Target, a DUF2750 domain-containing protein from Plesiomonas shigelloides: MSQLGNDLQANLALFAAETQQTGVVWGLCQDEVDWLSMESTQFEDGEVMPFWSNEADARVHCDEEWADFVPTPIPLNLFMNEWLLTLTEDGVLLGLNWNTDLEGDELEPEAVAKLFI

Starting minibinder, 79 residues: MRPRRRRRRRRFDRASRLAAKRRLLRRRAGPVLDEFSEEEIDRFIRNSAFNAEFLRFLVEDPDEESFAARLRRWRRLLQ

A model of the two together, with the target as the first chain:
């Protein structure tokens, strides 16, 4: 059951709250090494990677074209100190707690870092 | 948003992450990084406390001299 609805700002706030509580971020991964990304809707040739603060909220997307992906935990400290730095360099945006219709903002890694610092 | 479900895949192994962090550090430190050997830079980007401070640097966006001072402090700490 997904807790993510149409209040996108609430969904984003929930991401920060839950990950700080659990210490875990959930991405979608195939074969343990290939992480889901997609074309950005905001920038030509841009790339965005989605993440969720709850396993169940990530799992609702693992069907149809995305059936090969599995919700995969990332410790919050590695998300901050490895992923955000890497995504900054690669110019990759993040989607945080997109709802079941994949609605949500595309955020720069710096903006994501600000949710925690 | 209603993406075309155009999925892509991004590999995220340790070697790729280290290479990206090295490039980011070089881009953000500019000529200051010339003071440091490749071995020192490797020690920086492999250290979790350094990376946490590096992330704070990206958010704070301090001037070049302040960043240089932080890097010189890390050289001492990681000798």
């Amino acid at each position: 059951m997904s807790q993510l609805g149409n209040d996108l700002q609430a969904n984003l706030a929930l991401f920060a709250a839950e990950t700080q509580q659990t210490g875990v971020v959930w991405g979608l991964c195939q074969d343990e090494v290939d992480w889901l990304s997609m074309e950005s809707t905001q920038f030509e040739d841009g790339e965005v990677m989605p993440f969720w603060s709850n396993e169940a909220d990530a799992r609702v997307h693992c069907d149809e074209e995305w059936a090969d992906f599995v919700p995969t935990p990332i410790p919050l400290n590695l998300f901050m100190n490895e992923w955000l730095l890497t995504l900054t360099e690669d110019g990759v945006l993040l989607g945080l707690n997109w709802n079941t219709d994949l609605e949500g903002d595309e955020l720069e890694p710096e903006a994501v870092a600000k949710l925690f610092i | 948003m209603r993406p075309r479900r155009r999925r892509r895949r991004r590999r995220f192994d340790r070697a790729s992450r280290l290479a990206a962090k090295r490039r980011l550090l070089r881009r953000r430190a500019g000529p200051v990084l010339d003071e440091f050997s490749e071995e020192e830079i490797d020690r920086f980007i492999r250290n979790s406390a350094f990376n946490a401070e590096f992330l704070r640097f990206l958010v704070e966006d301090p001037d070049e001299e302040s960043f240089a001072a932080r890097l010189r402090r890390w050289r001492r700490l990681l000798q």

The site combines an exposed strand (target V33 to E39) with a helical face where target W83, L85 and L87 lie among acidic E82, E89 and D90. The binder pairs an arginine-rich strand with the former and lays helices 1 and 4 across the latter. All structures and changes in binding described here are computational predictions, not measurements. Each step is compared with the parent sequence, the best design up to that point.

Step 1 combines M1R and R5G, at loop positions without stable contacts, with V59A in helix 4, where valine rests on target K114. Predicted binding is greatly reduced, and no reliable complex emerges. A shorter side chain at 59 or a floppier loop could contribute.

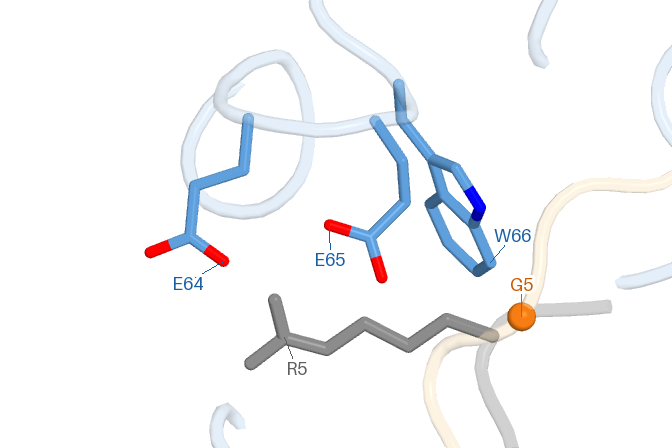
R5G near target E64, E65 and W66, with the old side chain in gray, the new residue in orange and the target in blue. Each close-up shows one of several predicted models, with close polar atoms joined by dashes; the discussion ignores those that don't recur across predictions.

Step 2 makes R7Q, N51Y and R56L. Strand residue R7 touches target L36 and F69 and hydrogen bonds to the E65 backbone; in helix 4, N51 meets target N81 and L85, and R56 meets target I117. The variant comes out far behind in the prediction. Its placement is uncertain, and no single replacement can be blamed.

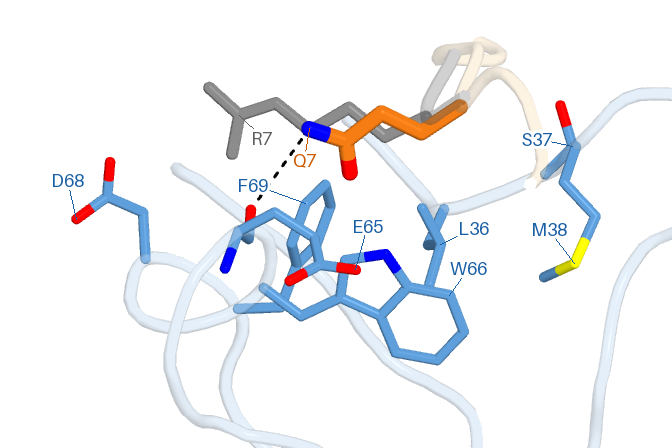
R7Q beside target L36, E65 and F69.

Step 3, K21I, replaces a helix 1 lysine that forms a salt bridge with target E82 and lies against L85. It underperforms in silico. The binder shifts, I21 meets target L78, and binder R17 also loses its bridge to E82, suggesting that these charge pairs help position the helix in this parent sequence.

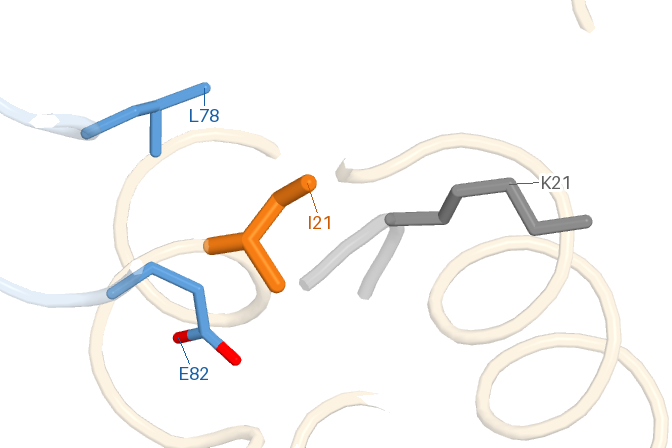
K21I near target L78 and E82, with the old binder laid onto the new pose.

Step 4 introduces R10M, A20M and A52E. R10 pairs with the target W35 backbone and bridges to E47 and D90; A20 in helix 1 touches target T86 and E89, and A52 in helix 4 grazes target N81. Predicted binding falls sharply. M10 contacts target M49, L87 and D90 without the bridges or backbone bond, while M20 reaches D90, which loses its bridge to binder R23. Uncompensated acidic groups are a plausible cause.

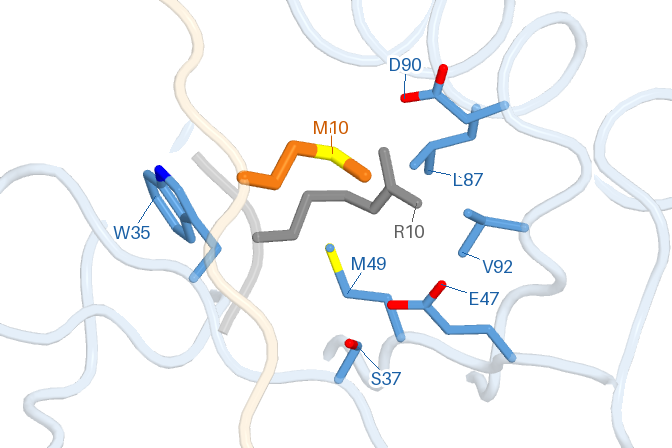
R10M among target W35, E47, M49 and D90.

Step 5 is F12N, just past the strand, where the ring nestles against target W83, T86 and L87. The variant comes out behind in the prediction. Asparagine keeps only W83, and new salt bridges from the binder's N-terminal loop apparently cannot offset the lost hydrophobic packing.

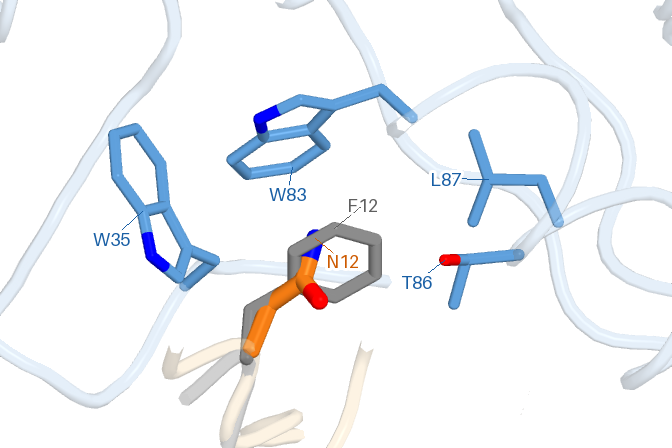
F12N beside target W35, W83, T86 and L87.

Step 6 joins M1Q, at the free terminus, with K21A and N51Q, where the old residues both touch target L85 and engage E82 and N81 respectively. Predicted binding is reduced. A21 keeps L85 but loses the salt bridge, although Q51 and binder R14 now engage target E82. These mixed changes offer no clear explanation.

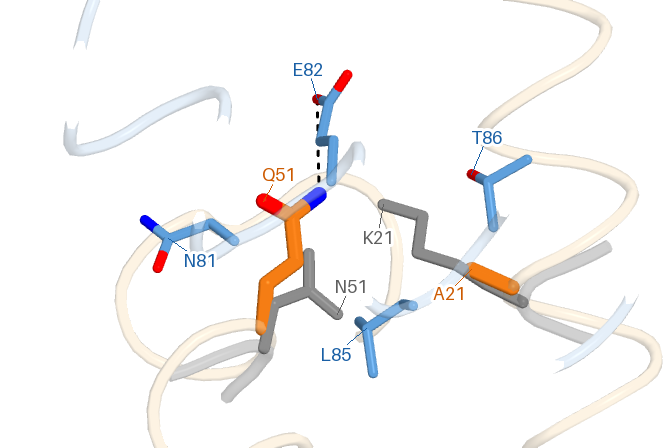
N51Q and K21A near target N81, E82 and L85.

Step 7 makes K21R, F54L and L58A at three helical positions that all contact target L85. The design underperforms badly in silico, with no dependable binding mode. Shrinking two helix 4 side chains may uncover that leucine, though the effects cannot be separated.

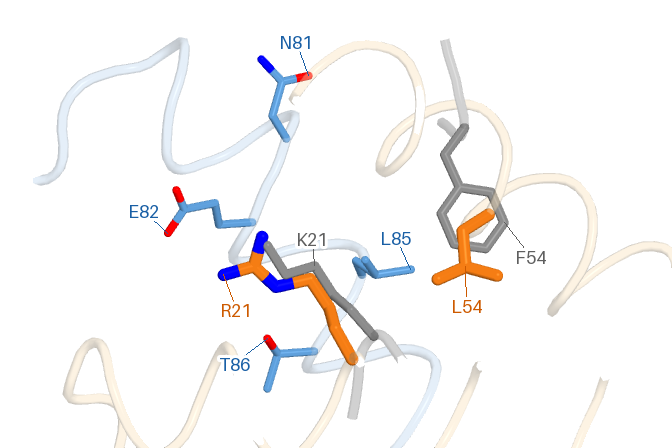
K21R and F54L near target E82 and L85.

Step 8, V59T, adds a hydroxyl to the helix 4 position resting on target K114. It comes out behind in the prediction. T59 keeps that contact, but binder L55 and L58 lose target I117 and T88 respectively, so polarity here may loosen the neighbouring packing.

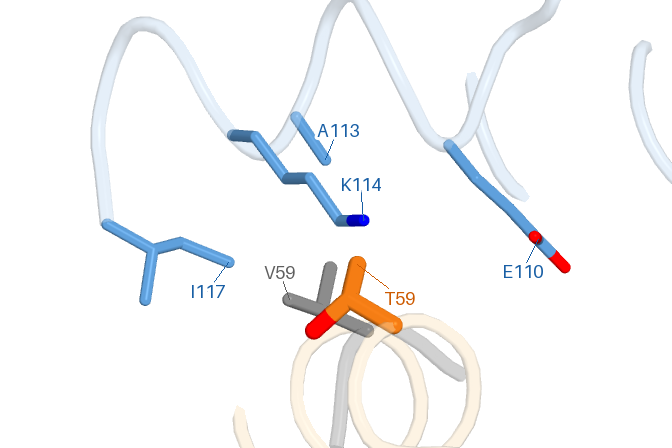
V59T beside target A113, K114 and I117.

Step 9 combines R9E, F12E and F54L. Strand residue R9 hydrogen bonds to target Q30 and touches D34, F12 occupies the patch around target W83, and F54 covers target L85. Predicted binding is much reduced. L54 retains L85, but E9 sits near the like charge of target D34, and E12 loses T86 and L87 despite a new backbone bond to V33. Repulsion and poorer burial probably both contribute.

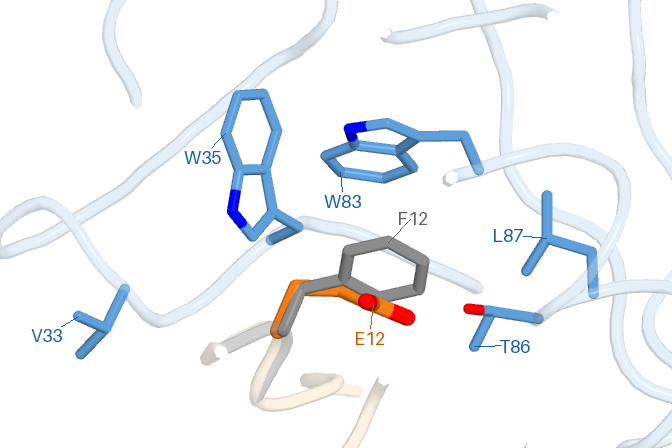
F12E among target V33, W35, W83 and L87.

Step 10, R9K, alters only the arginine beside target Q30 and D34. Predicted binding is essentially unchanged, and the starting design remains the parent sequence. Lysine preserves both contacts and adds target F69, suggesting that either long cation serves.

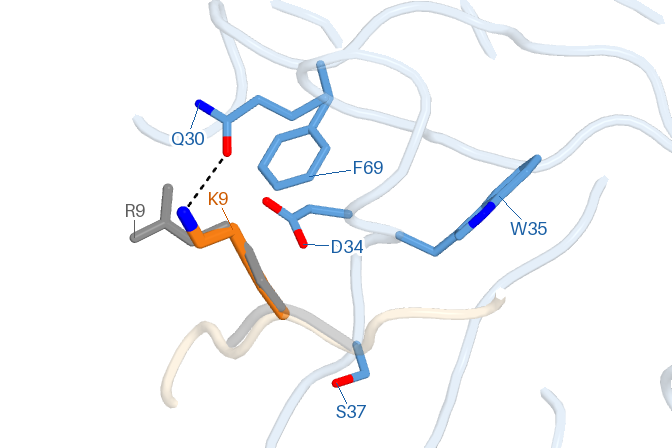
R9K beside target Q30, D34 and F69.

Step 11, R17N, replaces a helix 1 arginine bridged to target E82. The variant outperforms in silico and becomes the parent sequence. N17 only brushes target E82 and T86, binder R5 gains target M38 and W98, and F12 loses target L87. The contacts do not explain the gain, since the same R5 contacts also appear in steps 6 and 10.

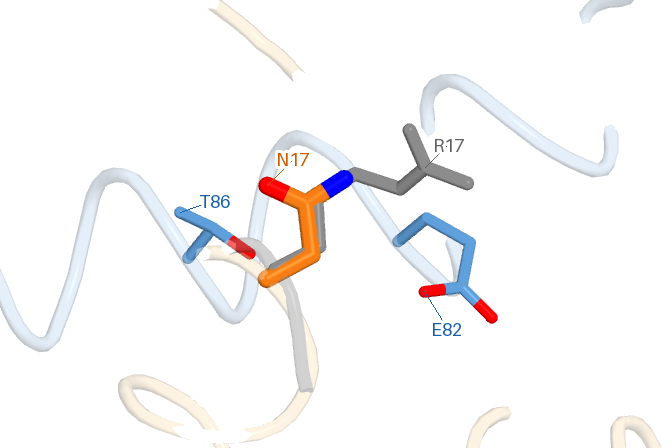
R17N near target E82 and T86.

Step 12 makes R9N, N51F and L58Q. R9 contacts target Q30 and D34, N51 contacts target N81 and L85, and L58 touches target T88. The prediction puts this variant far behind and cannot place it reliably. Lost strand charge and altered helix 4 packing are both possible causes.

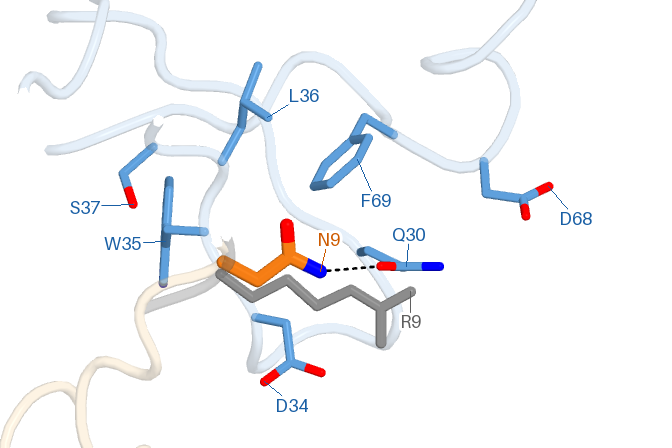
R9N near target Q30, D34 and F69.

Step 13 brings R5Q, A20F and A52L. R5 now touches target M38, T41 and W98 and bridges to E106; A20 lies against target T86 and E89, and A52 near target N81. Predicted binding drops steeply, leaving no trustworthy complex. The larger helix residues may not fit, and glutamine cannot form the salt bridge.

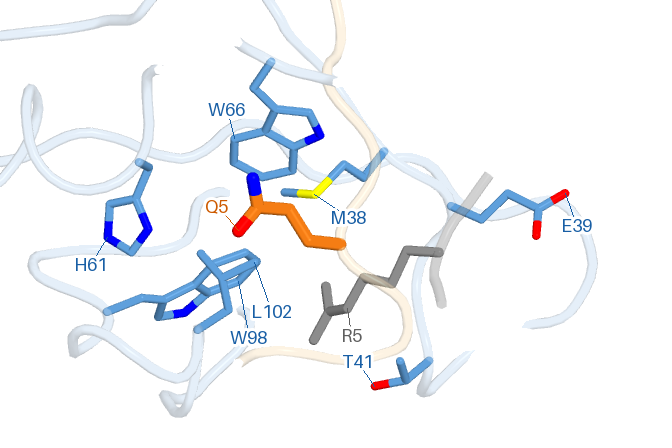
R5Q near target M38, T41 and W98, with the variant laid onto the earlier pose.

Step 14 combines R2A, K21I and S48E. Loop residue R2 touches target D101 and L102, K21 bridges to target E82, and S48 in helix 4 scarcely reaches target N81. Predicted binding is improved, and all three replacements enter the parent sequence. A2 has no lasting contact, I21 rests on target E82 and L85, E48 hydrogen bonds to target N77 and N81, and binder R14 bridges to E82. Since K21I alone fell behind in step 3, its effect may depend on context; the E48 bonds are a plausible but unisolated source of the gain.

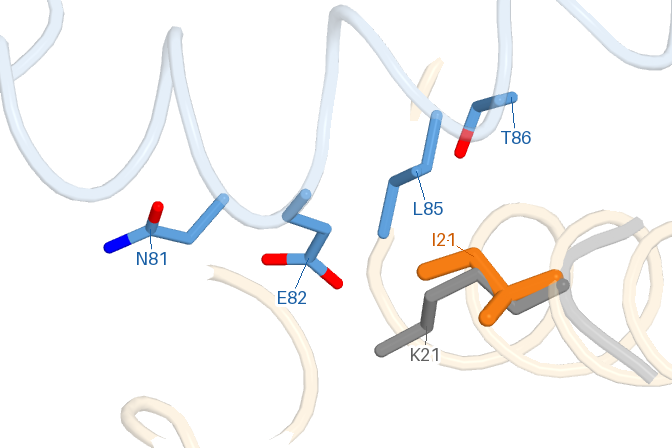
K21I beside target N81, E82, L85 and T86.

Step 15 is A52Y, at the helix 4 alanine that skims target N81. It underperforms severely in silico, and no convincing complex forms. There is probably too little room for a ring, consistent with the losses accompanying glutamate and leucine here.

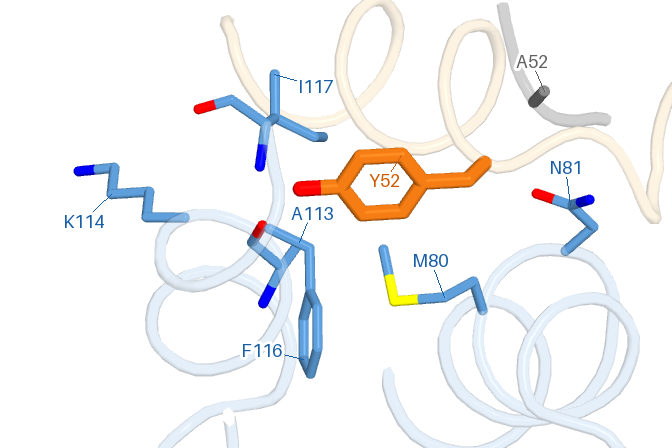
A52Y near target M80, N81 and I117, with the variant laid onto the earlier pose.

Step 16, P3E, replaces a loop proline touching target L102. The prediction is about level, and the replacement is not kept. E3 finds no stable partner and binder R6 loses its packing against target E39, suggesting that these peripheral contacts matter little.

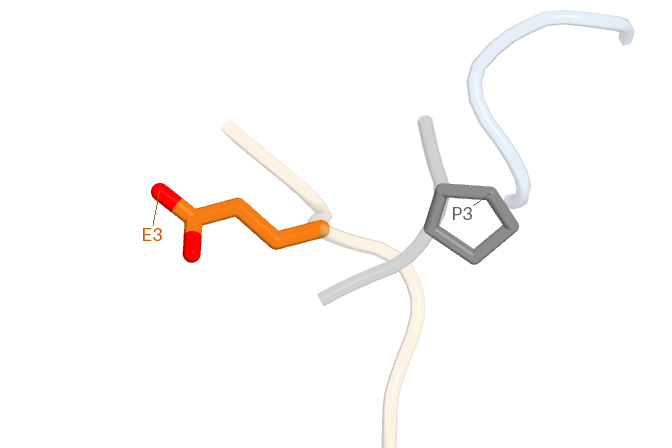
P3E, with the old binder laid onto the new pose and no target residue close enough to draw.

Step 17, E48F, replaces the glutamate bonded to target N77 and N81. The variant comes out far behind in the prediction. F48 makes no persistent contact, the binder shifts, and R10 loses its packing on target M49 and D90. The glutamate's hydrogen bonds therefore seem to help hold the overall orientation.

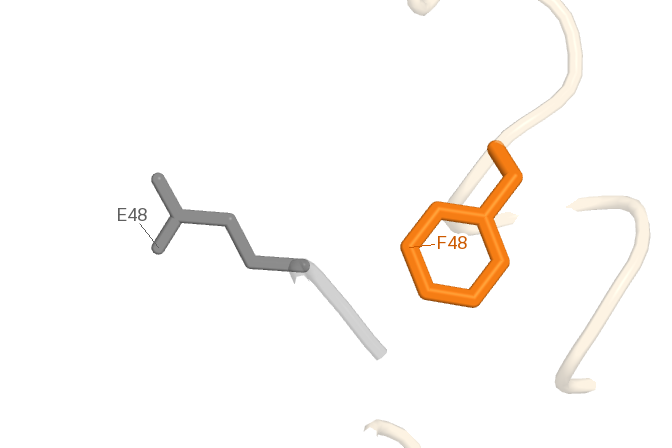
E48F, with the old binder laid onto the new pose and no target residue near enough to show.

Step 18 makes R6G, A20L and E48R. Loop residue R6 holds target E39 by a backbone bond and a salt bridge, A20 abuts target T86 and E89, and E48 bonds to target N77 and N81. Predicted binding is greatly reduced, with no reliable placement. Lost polar anchors and crowding at position 20 could each contribute.

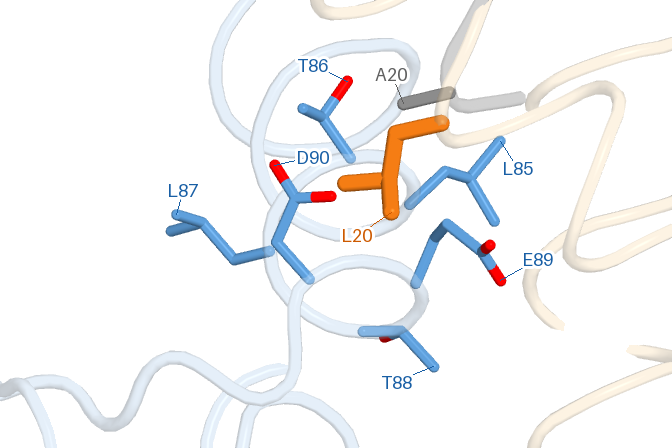
A20L near target T86, E89 and D90, with the variant laid onto the earlier pose.

The best design carries R2A, R17N, K21I and S48E and comes out far ahead of the start in the prediction: MAPRRRRRRRRFDRASNLAAIRRLLRRRAGPVLDEFSEEEIDRFIRNEAFNAEFLRFLVEDPDEESFAARLRRWRRLLQ

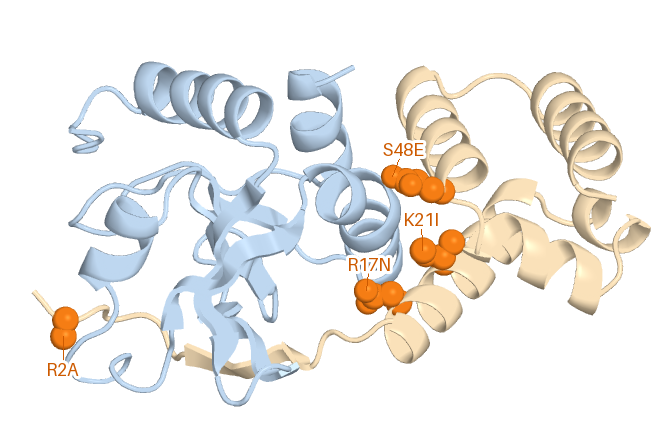
The final complex, with the target pale blue, the binder pale orange and side chains that differ from the start as orange spheres.

Against this target, the predictions favor a positively charged strand paired with the target's, with arginine at binder position 10 reaching target E47 and D90, and arginine or lysine at 9. They favor phenylalanine at 12 over asparagine or glutamate for the patch around target W83 and L87. In the best design, binder I21, L24, F54 and L55 surround target L85, while binder R14, R23 and R27 pair with the flanking acids. Helix 4 fares best with glutamate at 48 to bond with target N77 and N81, and nonpolar valine at 59.

The predictions disfavor acidic residues at 9 and 12, loss of charge at 10, and bulk at 20 and 52, though of these only bulk at 52 is tested alone. Not every salt bridge needs keeping: asparagine is favored over arginine at binder position 17.